The target is the MepB protein from Saccharospirillum salsuginis.

Target sequence: MVICAEPKIEHESHEYGALRFTLDGKDAVFRQAKTTPKKIGQFVTLWKRDTPTSEISPFDSEDEIELFVVATCNASQHGVFLFDREILTRKGVVSINGKGGKRAMRVYAPWDEPHSKQAIRTQVWQLDCFHSLD

Starting minibinder sequence: DEALFQFGLNALDVAGKVVLARNGRSLSPKTEARLERYKRRAAREVVRQSSDEEKERTWERFALELGEIYSAAALDDEAADRLLVEFERKLAQ

Modelled complex:
């Protein structure tokens, strides 16, 4: 399990409760990915707290969240990933009964050019969920 | 700024269209045009708020409304259009 560069915690509580919504009767979350120095692709946090005082944890396969909407952009291009719970569980992002999962991940839009084998493989499956806004 | 909030609403809108299309449905041209106009007005309203906290709360309200519109569209386009007309009217106030 890898946590990418941890973002500065300045608006932690703000991001999580306010971005939950319903789409076609399905529970969904929205996140906006952001550019980080020195790395190809964009970083997005995908974690929750089960109670106000609990530790942060990955989303779980037993959670009600079914859709993960991740907005991504560069200077001139915009897009969105629409991830289903199933693919994120299969790829190890969503945990299974509290085991595994990730609190953040890197997304690779069509305009990103990753060089490592692992990043390239990640981009391949993520692009099946990608939709251009242009 | 206005472009940032418009981007977020457009991303949610595309997500809604994709989910709707999985059920073999789409917005009518009339409803689509109204939604595009509404999103622009919504982004301007977010920018008008006086603090970052109020901007985010206002943006989140519009994001929830987009979800409601697409949930209604899953039933039929006229339900979505009626809801959107109601949201436009509230925004004008």
């Amino acid at each position: 399990m890898v946590i990418c560069a941890e973002p500065k915690i300045e608006h932690e509580s703000h991001e999580y409760g306010a971005l939950r919504f319903t789409l076609d009767g399905k529970d969904a979350v929205f996140r906006q990915a952001k550019t980080t120095p020195k790395k190809i692709g964009q970083f997005v946090t995908l974690w929750k707290r089960d109670t106000p005082t609990s530790e942060i944890s990955p989303f779980d396969s037993e959670d009600e969240i079914e859709l993960f909407v991740v907005a991504t952009c560069n200077a001139s291009q915009h897009g969105v990933f629409l991830f289903d719970r199933e693919i994120l569980t299969r790829k190890g992002v969503v945990s299974i009964n509290g085991k595994g999962g990730k609190r953040a991940m890197r997304v690779y839009a069509p305009w990103d050019e990753p060089h490592s084998k692992q990043a390239i493989r990640t981009q391949v499956w993520q692009l099946d969920c990608f939709h251009s806004l242009d | 700024d206005e472009a940032l909030f418009q981007f977020g609403l457009n991303a949610l809108d595309v997500a809604g269209k994709v989910v709707l299309a999985r059920n073999g449905r789409s917005l009518s041209p009339k409803t689509e045009a109204r939604l595009e106009r509404y999103k622009r007005r919504a982004a301007r309203e977010v920018v008008r708020q006086s603090s970052d906290e109020e901007k985010e709360r206002t943006w989140e309200r519009f994001a929830l409304e987009l979800g409601e519109i697409y949930s209604a569209a899953a039933l039929d386009d006229e339900a979505a259009d009626r809801l959107l007309v109601e949201f436009e009217r509230k925004l004008a106030q």

All structures and binding changes here are computational predictions, not measurements.

## Design 1

What does Phe7→Glu do in the first helix of the starting binder?

Predicted binding is greatly reduced. The phenylalanine ring lies against target Gln32, Ala71, Thr72, Cys73, His78 and Leu133, whereas glutamate finds no lasting partner, probably because this pocket suits a large nonpolar group. The binder shifts, and its Arg22 loses a salt bridge to target Asp84. The starting binder remains the template, the best design so far, on which each new one is built.

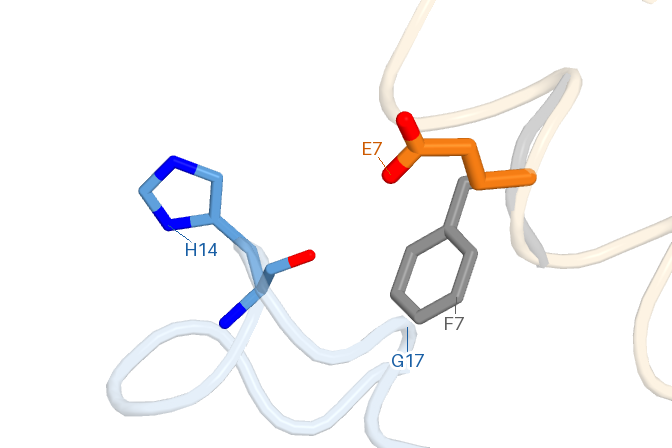
Phe7→Glu near target His14 and Gly17, with the old binder overlaid on the new pose, the old side chain gray, the new orange and target residues blue. The close-ups each come from a single predicted structure, whose polar contacts are dashed; some don't hold up in repeat predictions, and the text doesn't count them.

## Design 2

How does Val18→Ile + Ala63→Phe, spanning helices 1 and 3, fare?

It ranks worse. Isoleucine keeps valine's contacts with target Leu82 and His131. Phe63, unlike alanine, reaches target Leu19, Phe21 and Phe30, but binder Leu12 loses Phe30. The ring may displace existing packing, though either replacement could be responsible.

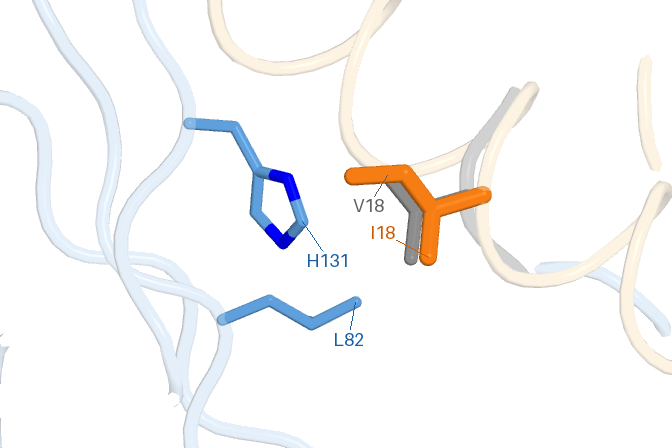
Val18→Ile beside target Leu82 and His131.

## Design 3

What follows from Leu4→Thr + Phe7→Thr in helix 1?

The modelled interaction gets much weaker. Position 4 loses a glancing contact with target Gln32, Thr7 retains only target His78, and the binder shifts. Threonine is probably too small to fill the ring's place.

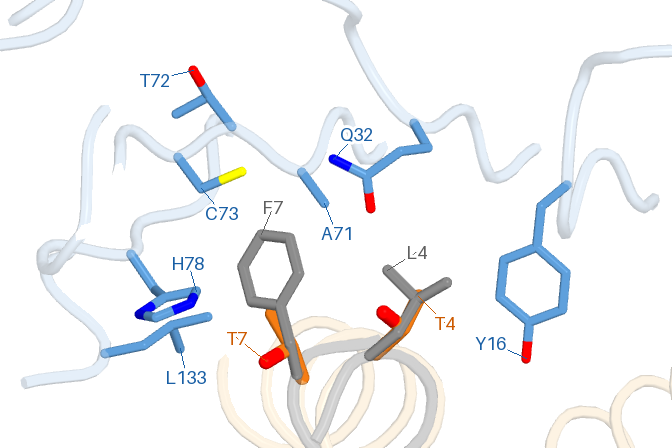
Leu4→Thr + Phe7→Thr with target Gln32, Ala71, His78 and Leu133.

## Design 4

How does helix 1 respond to Ala11→Ile?

Predicted affinity decreases sharply. Alanine touches target Val80, and isoleucine adds Ala71 and Leu133. However, binder Phe7 loses target Ala71, Thr72 and Cys73, suggesting that the larger side chain crowds its neighbor one helical turn away.

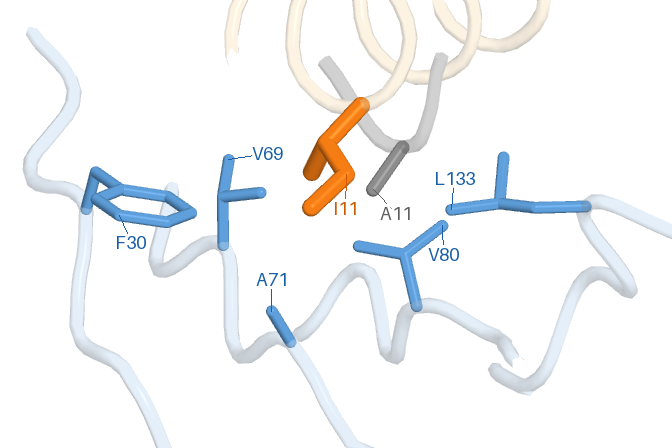
Ala11→Ile among target Ala71, Val80 and Leu133.

## Design 5

What is the effect of Ser71→Asp in helix 3?

Predicted binding is improved. Serine only grazes target Asp24 and Gly25, while aspartate forms a hydrogen bond to the Asp24 backbone. Its longer reach likely brings an acceptor oxygen to the backbone amide, despite the acidic side chain nearby. This design becomes the template.

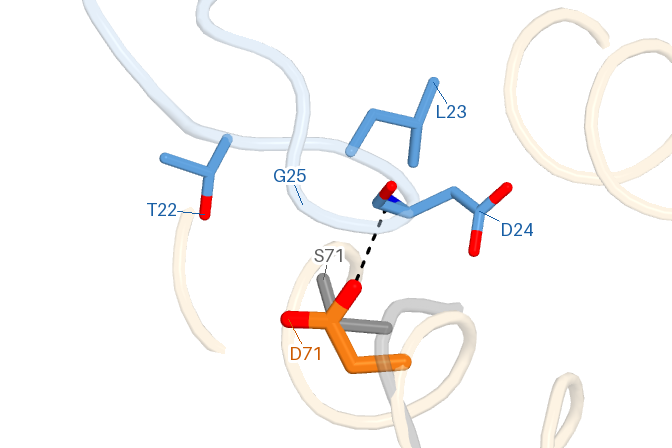
Ser71→Asp beside target Thr22, Leu23, Asp24 and Gly25.

## Design 6

Where does Ala11→Val + Arg22→Thr, both in helix 1, rank?

It ranks far worse than the template. Valine extends alanine's contact with target Val80 to Phe30, Ala71 and Leu133, but threonine gives up the salt bridge to target Asp84, and binder Val14 loses target His131. Crowding and the missing charge pair may both contribute.

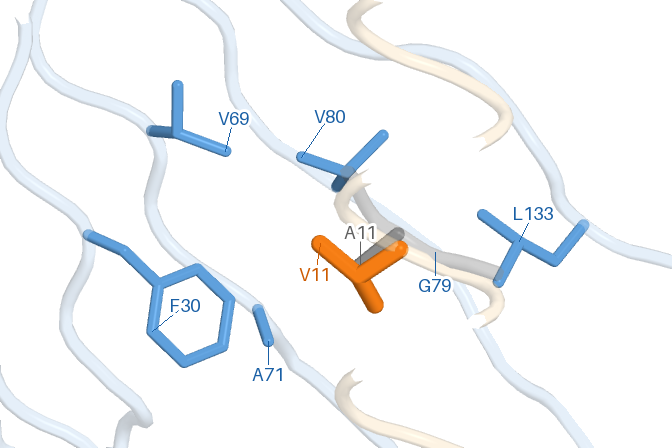
Ala11→Val among target Phe30, Ala71, Val80 and Leu133.

## Design 7

What happens with Val19→Gln + Asp71→Tyr, in helices 1 and 3?

The pair is predicted to be very harmful. Glutamine keeps valine's contacts with target Leu23 and Asp24, adding Leu67 and a hydrogen bond to Lys26. Tyrosine, however, loses the backbone bond and merely brushes target Gly25. Binder Arg22 also leaves target Asp84 and sits near the positive Lys26, so the polar losses may outweigh the gains.

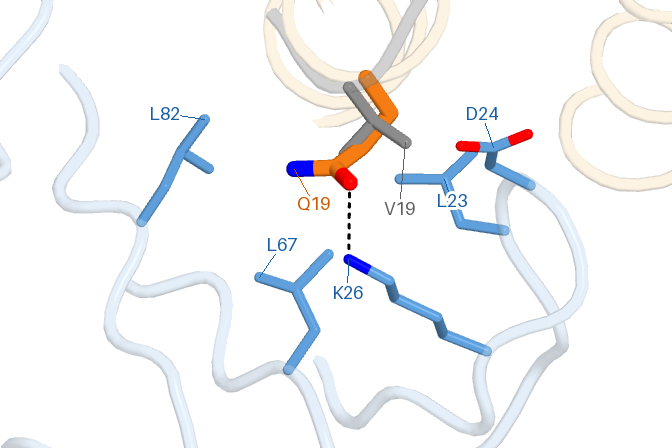
Val19→Gln with target Leu23, Asp24, Lys26 and Leu67.

## Design 8

How does Ala15→Val + Val18→Ile affect the fit of helix 1?

Predicted binding is strongly reduced. Val15 touches target Leu23 and Leu82 as well as alanine's partner, Val69. Yet the binder moves, its Ile18 loses target Leu82, and its Val14 loses target His131. This face seems too closely fitted for the combined bulk.

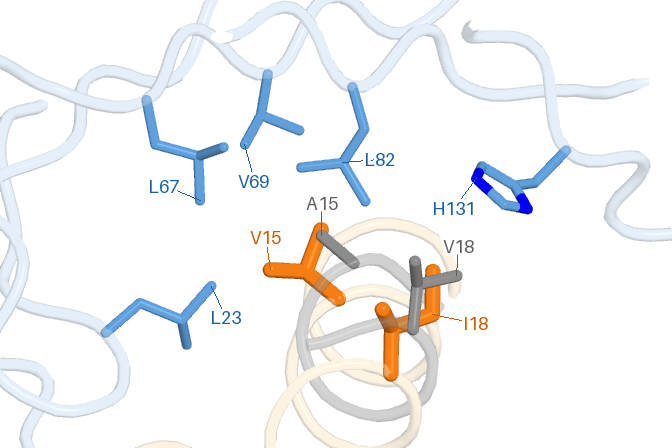
Ala15→Val + Val18→Ile against target Leu23, Val69, Leu82 and His131.

## Design 9

What does Phe7→Glu do in a template carrying Asp71?

Again, the modelled interaction gets far weaker. The binder adopts a different placement, and the ring's pocket contacts give way to a faint touch on target His14. The addition in helix 3 apparently cannot compensate for losing this anchor.

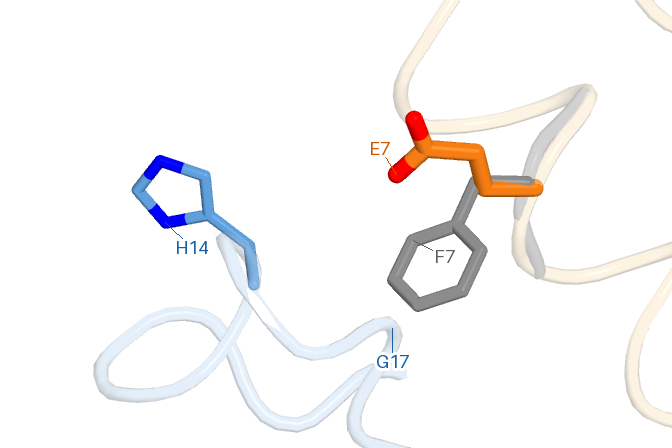
Phe7→Glu near target His14 and Gly17, with the old binder overlaid on the new pose.

## Design 10

What comes of Phe5→Ser + Gly16→Trp in helix 1?

Predicted affinity decreases greatly. Serine keeps little of phenylalanine's contact with target Tyr16. Tryptophan rests on target Phe21 and Leu23, where glycine hardly reached Leu23, but the binder shifts. Its Arg22 salt bridge, Asp71 hydrogen bond and Leu64 contact with target Phe21 all disappear, as though the new ring wedges the surfaces apart.

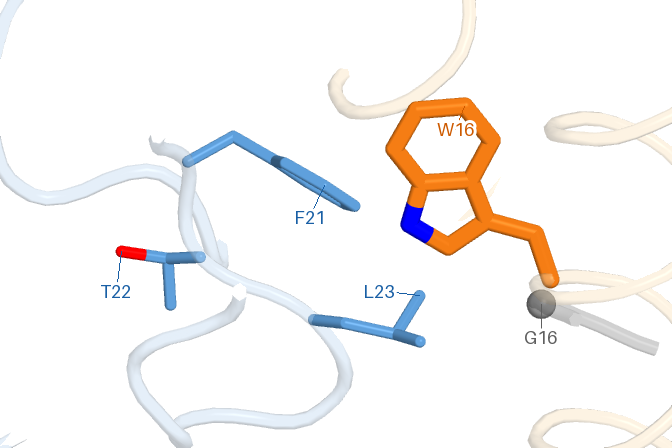
Gly16→Trp beside target Phe21, Thr22 and Leu23.

## Design 11

How does Val19→Ala in helix 1 compare with the template?

It ranks much worse. Alanine keeps target Asp24 but loses Leu23, and although binder Ala15 gains target Leu82, the salt bridge from binder Arg22 breaks. Valine may help seat this end of the helix, since the design containing Gln19 also loses that bridge.

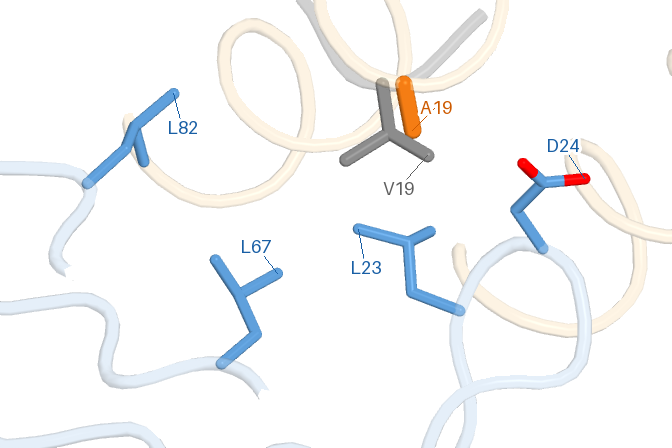
Val19→Ala with target Leu23, Asp24 and Leu82.

## Design 12

What does Trp59→Leu + Leu64→Asn do in helix 3?

The modelled interaction gets stronger. Leu59 keeps target Leu19 while giving up Gly17 and Phe30. Asn64 preserves leucine's contact with target Phe21 and adds hydrogen bonds to the backbone of target Arg20 and Thr22. Binder Glu60 also bonds to the Arg20 backbone, and binder Ala63 reaches Phe21.

An amide can both donate and accept hydrogen bonds, which suits an exposed strand, and a smaller residue 59 may let the helix settle closer. Neither replacement is tested alone, and both pass into the new template.

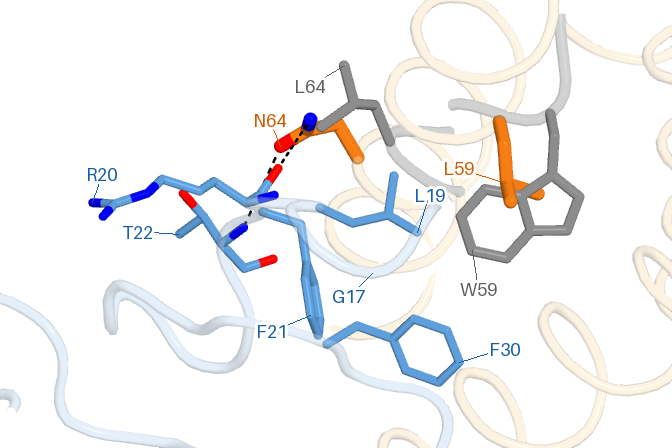
Trp59→Leu + Leu64→Asn along target Leu19, Arg20, Phe21 and Thr22.

## Design 13

How does the same helix take Glu56→Tyr + Leu59→Ile?

Predicted binding is sharply reduced. Where glutamate made only light contacts, tyrosine meets target His14 and bonds to its backbone. Isoleucine largely loses target Leu19, perhaps because it branches closer to the helix. Binder Ala3, Phe5 and Arg22 also lose target Met1, Tyr16 and Asp84, respectively.

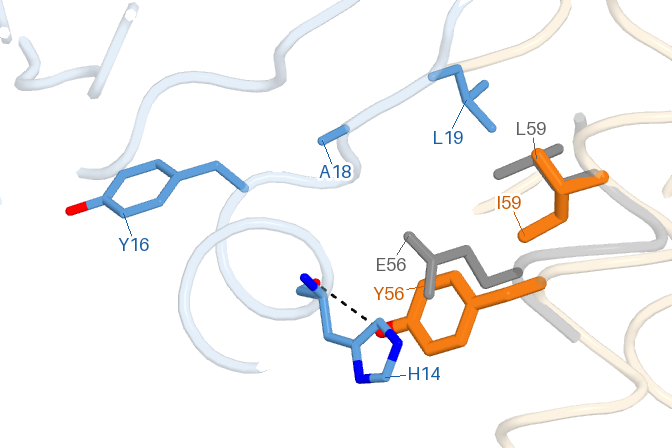
Glu56→Tyr + Leu59→Ile near target His14, Tyr16 and Leu19.

## Design 14

What results from Arg22→Tyr in helix 1?

This replacement is predicted to be harmful. The salt bridge to target Asp84 disappears, tyrosine finds no stable contact, and binder Glu60 loses its bond to the target Arg20 backbone. A neutral ring seems a poor substitute for a positive charge opposite aspartate.

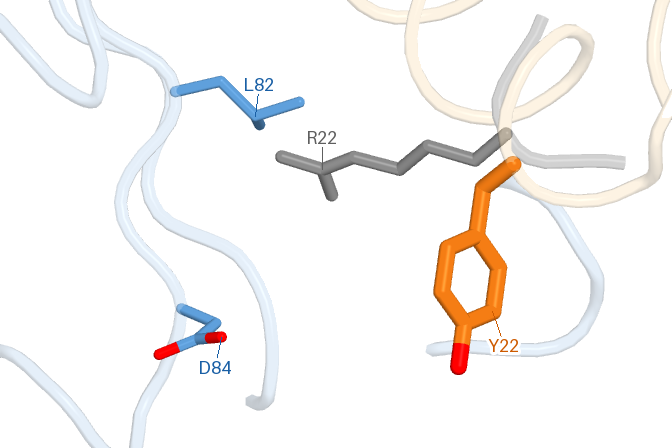
Arg22→Tyr near target Leu82 and Asp84.

## Design 15

What does Glu56→Tyr do on its own?

Predicted affinity decreases. Tyrosine replaces glutamate's glancing contacts with firmer ones to target Tyr16, Gly17 and Leu19, but binder Ala3, Phe5 and Arg22 again lose their partners. These repeated losses suggest that a ring here in helix 3 disturbs the seating of helix 1.

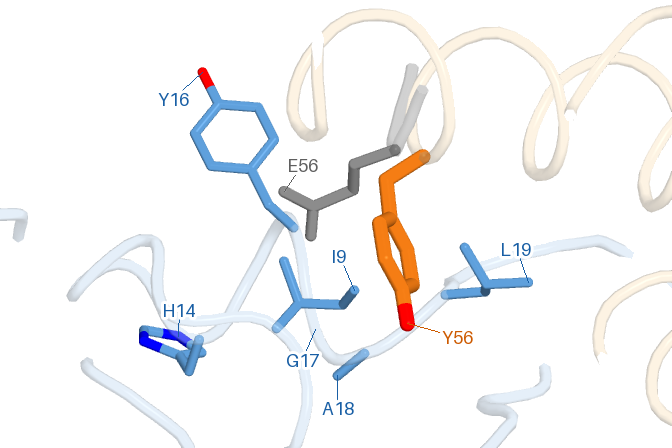
Glu56→Tyr beside target Tyr16, Gly17 and Leu19.

## Design 16

How does Phe5→Glu, early in helix 1, fare?

It ranks far worse. Phenylalanine lies against target Tyr16, while glutamate only skims target Gln32. Binder Asp52 loses Tyr16 too, including a hydrogen bond, and binder Ala3 loses target Met1. The aromatic pairing may hold Tyr16 where both helices can reach it.

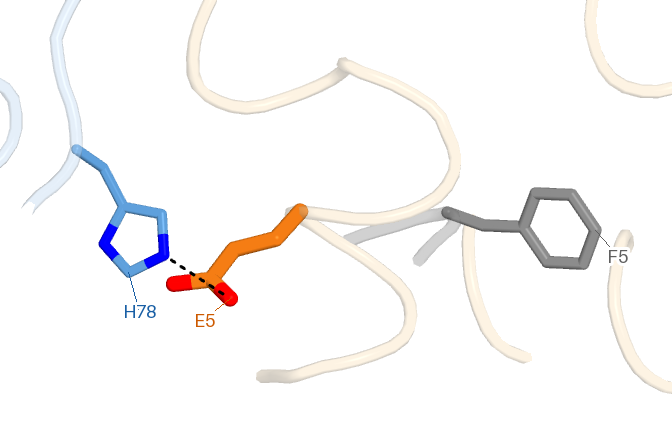
Phe5→Glu with target His78, the old binder overlaid on the new pose.

## Design 17

What is the effect of Asp1→Leu + Asp71→Trp, at the binder's N-terminus and in helix 3?

The modelled interaction gets weaker. Position 1 swaps a faint contact with target Ile3 for one with Tyr16. Tryptophan leans on target Asp24 and Gly25 without the backbone hydrogen bond, while binder Ala3 and Glu60 lose target Met1 and Leu19, respectively. The lost bond plausibly matters, but the replacements' effects cannot be separated.

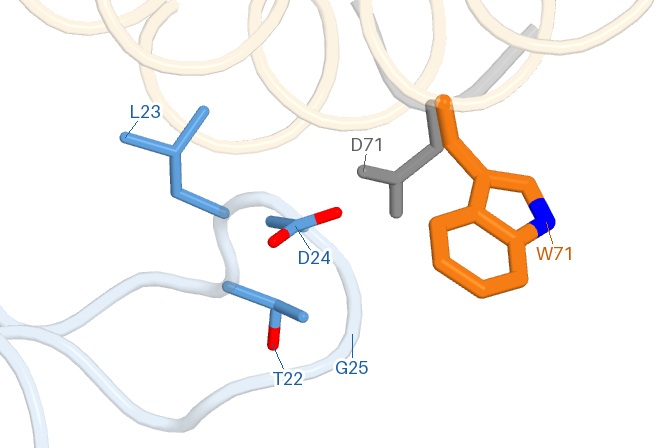
Asp71→Trp beside target Asp24 and Gly25.

## What the target wants

Design 12 is the best overall, carrying Trp59→Leu + Leu64→Asn + Ser71→Asp. It ranks far better than the starting binder, and its interface is predicted with confidence.

Final sequence: DEALFQFGLNALDVAGKVVLARNGRSLSPKTEARLERYKRRAAREVVRQSSDEEKERTLERFANELGEIYDAAALDDEAADRLLVEFERKLAQ

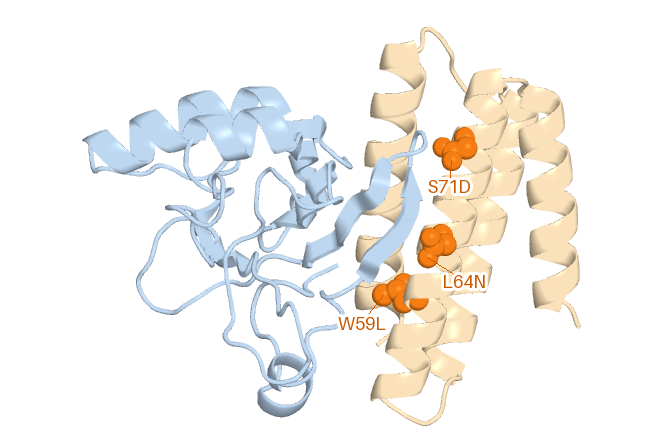
The final complex, with the target pale blue, the binder pale orange and the side chains of Trp59→Leu + Leu64→Asn + Ser71→Asp as orange spheres.

On binder helix 1, the predictions favor aromatic rings at position 7, in the pocket around target Ala71 and His78, and at position 5, against target Tyr16. They favor a small alanine at 11, and probably at 15, valine at 19 against target Leu23, and a positive arginine at 22 opposite target Asp84.

On helix 3, they favor short polar side chains that bond to the target backbone: aspartate at 71 for target Asp24, and asparagine at 64 for target Arg20 and Thr22, the latter together with leucine at 59 against target Leu19.

The predictions argue against glutamate in place of either aromatic anchor, extra bulk on the close-fitting face of helix 1, and tyrosine at binder position 22 or 56. Larger side chains often gain contacts locally while the binder loses established ones elsewhere.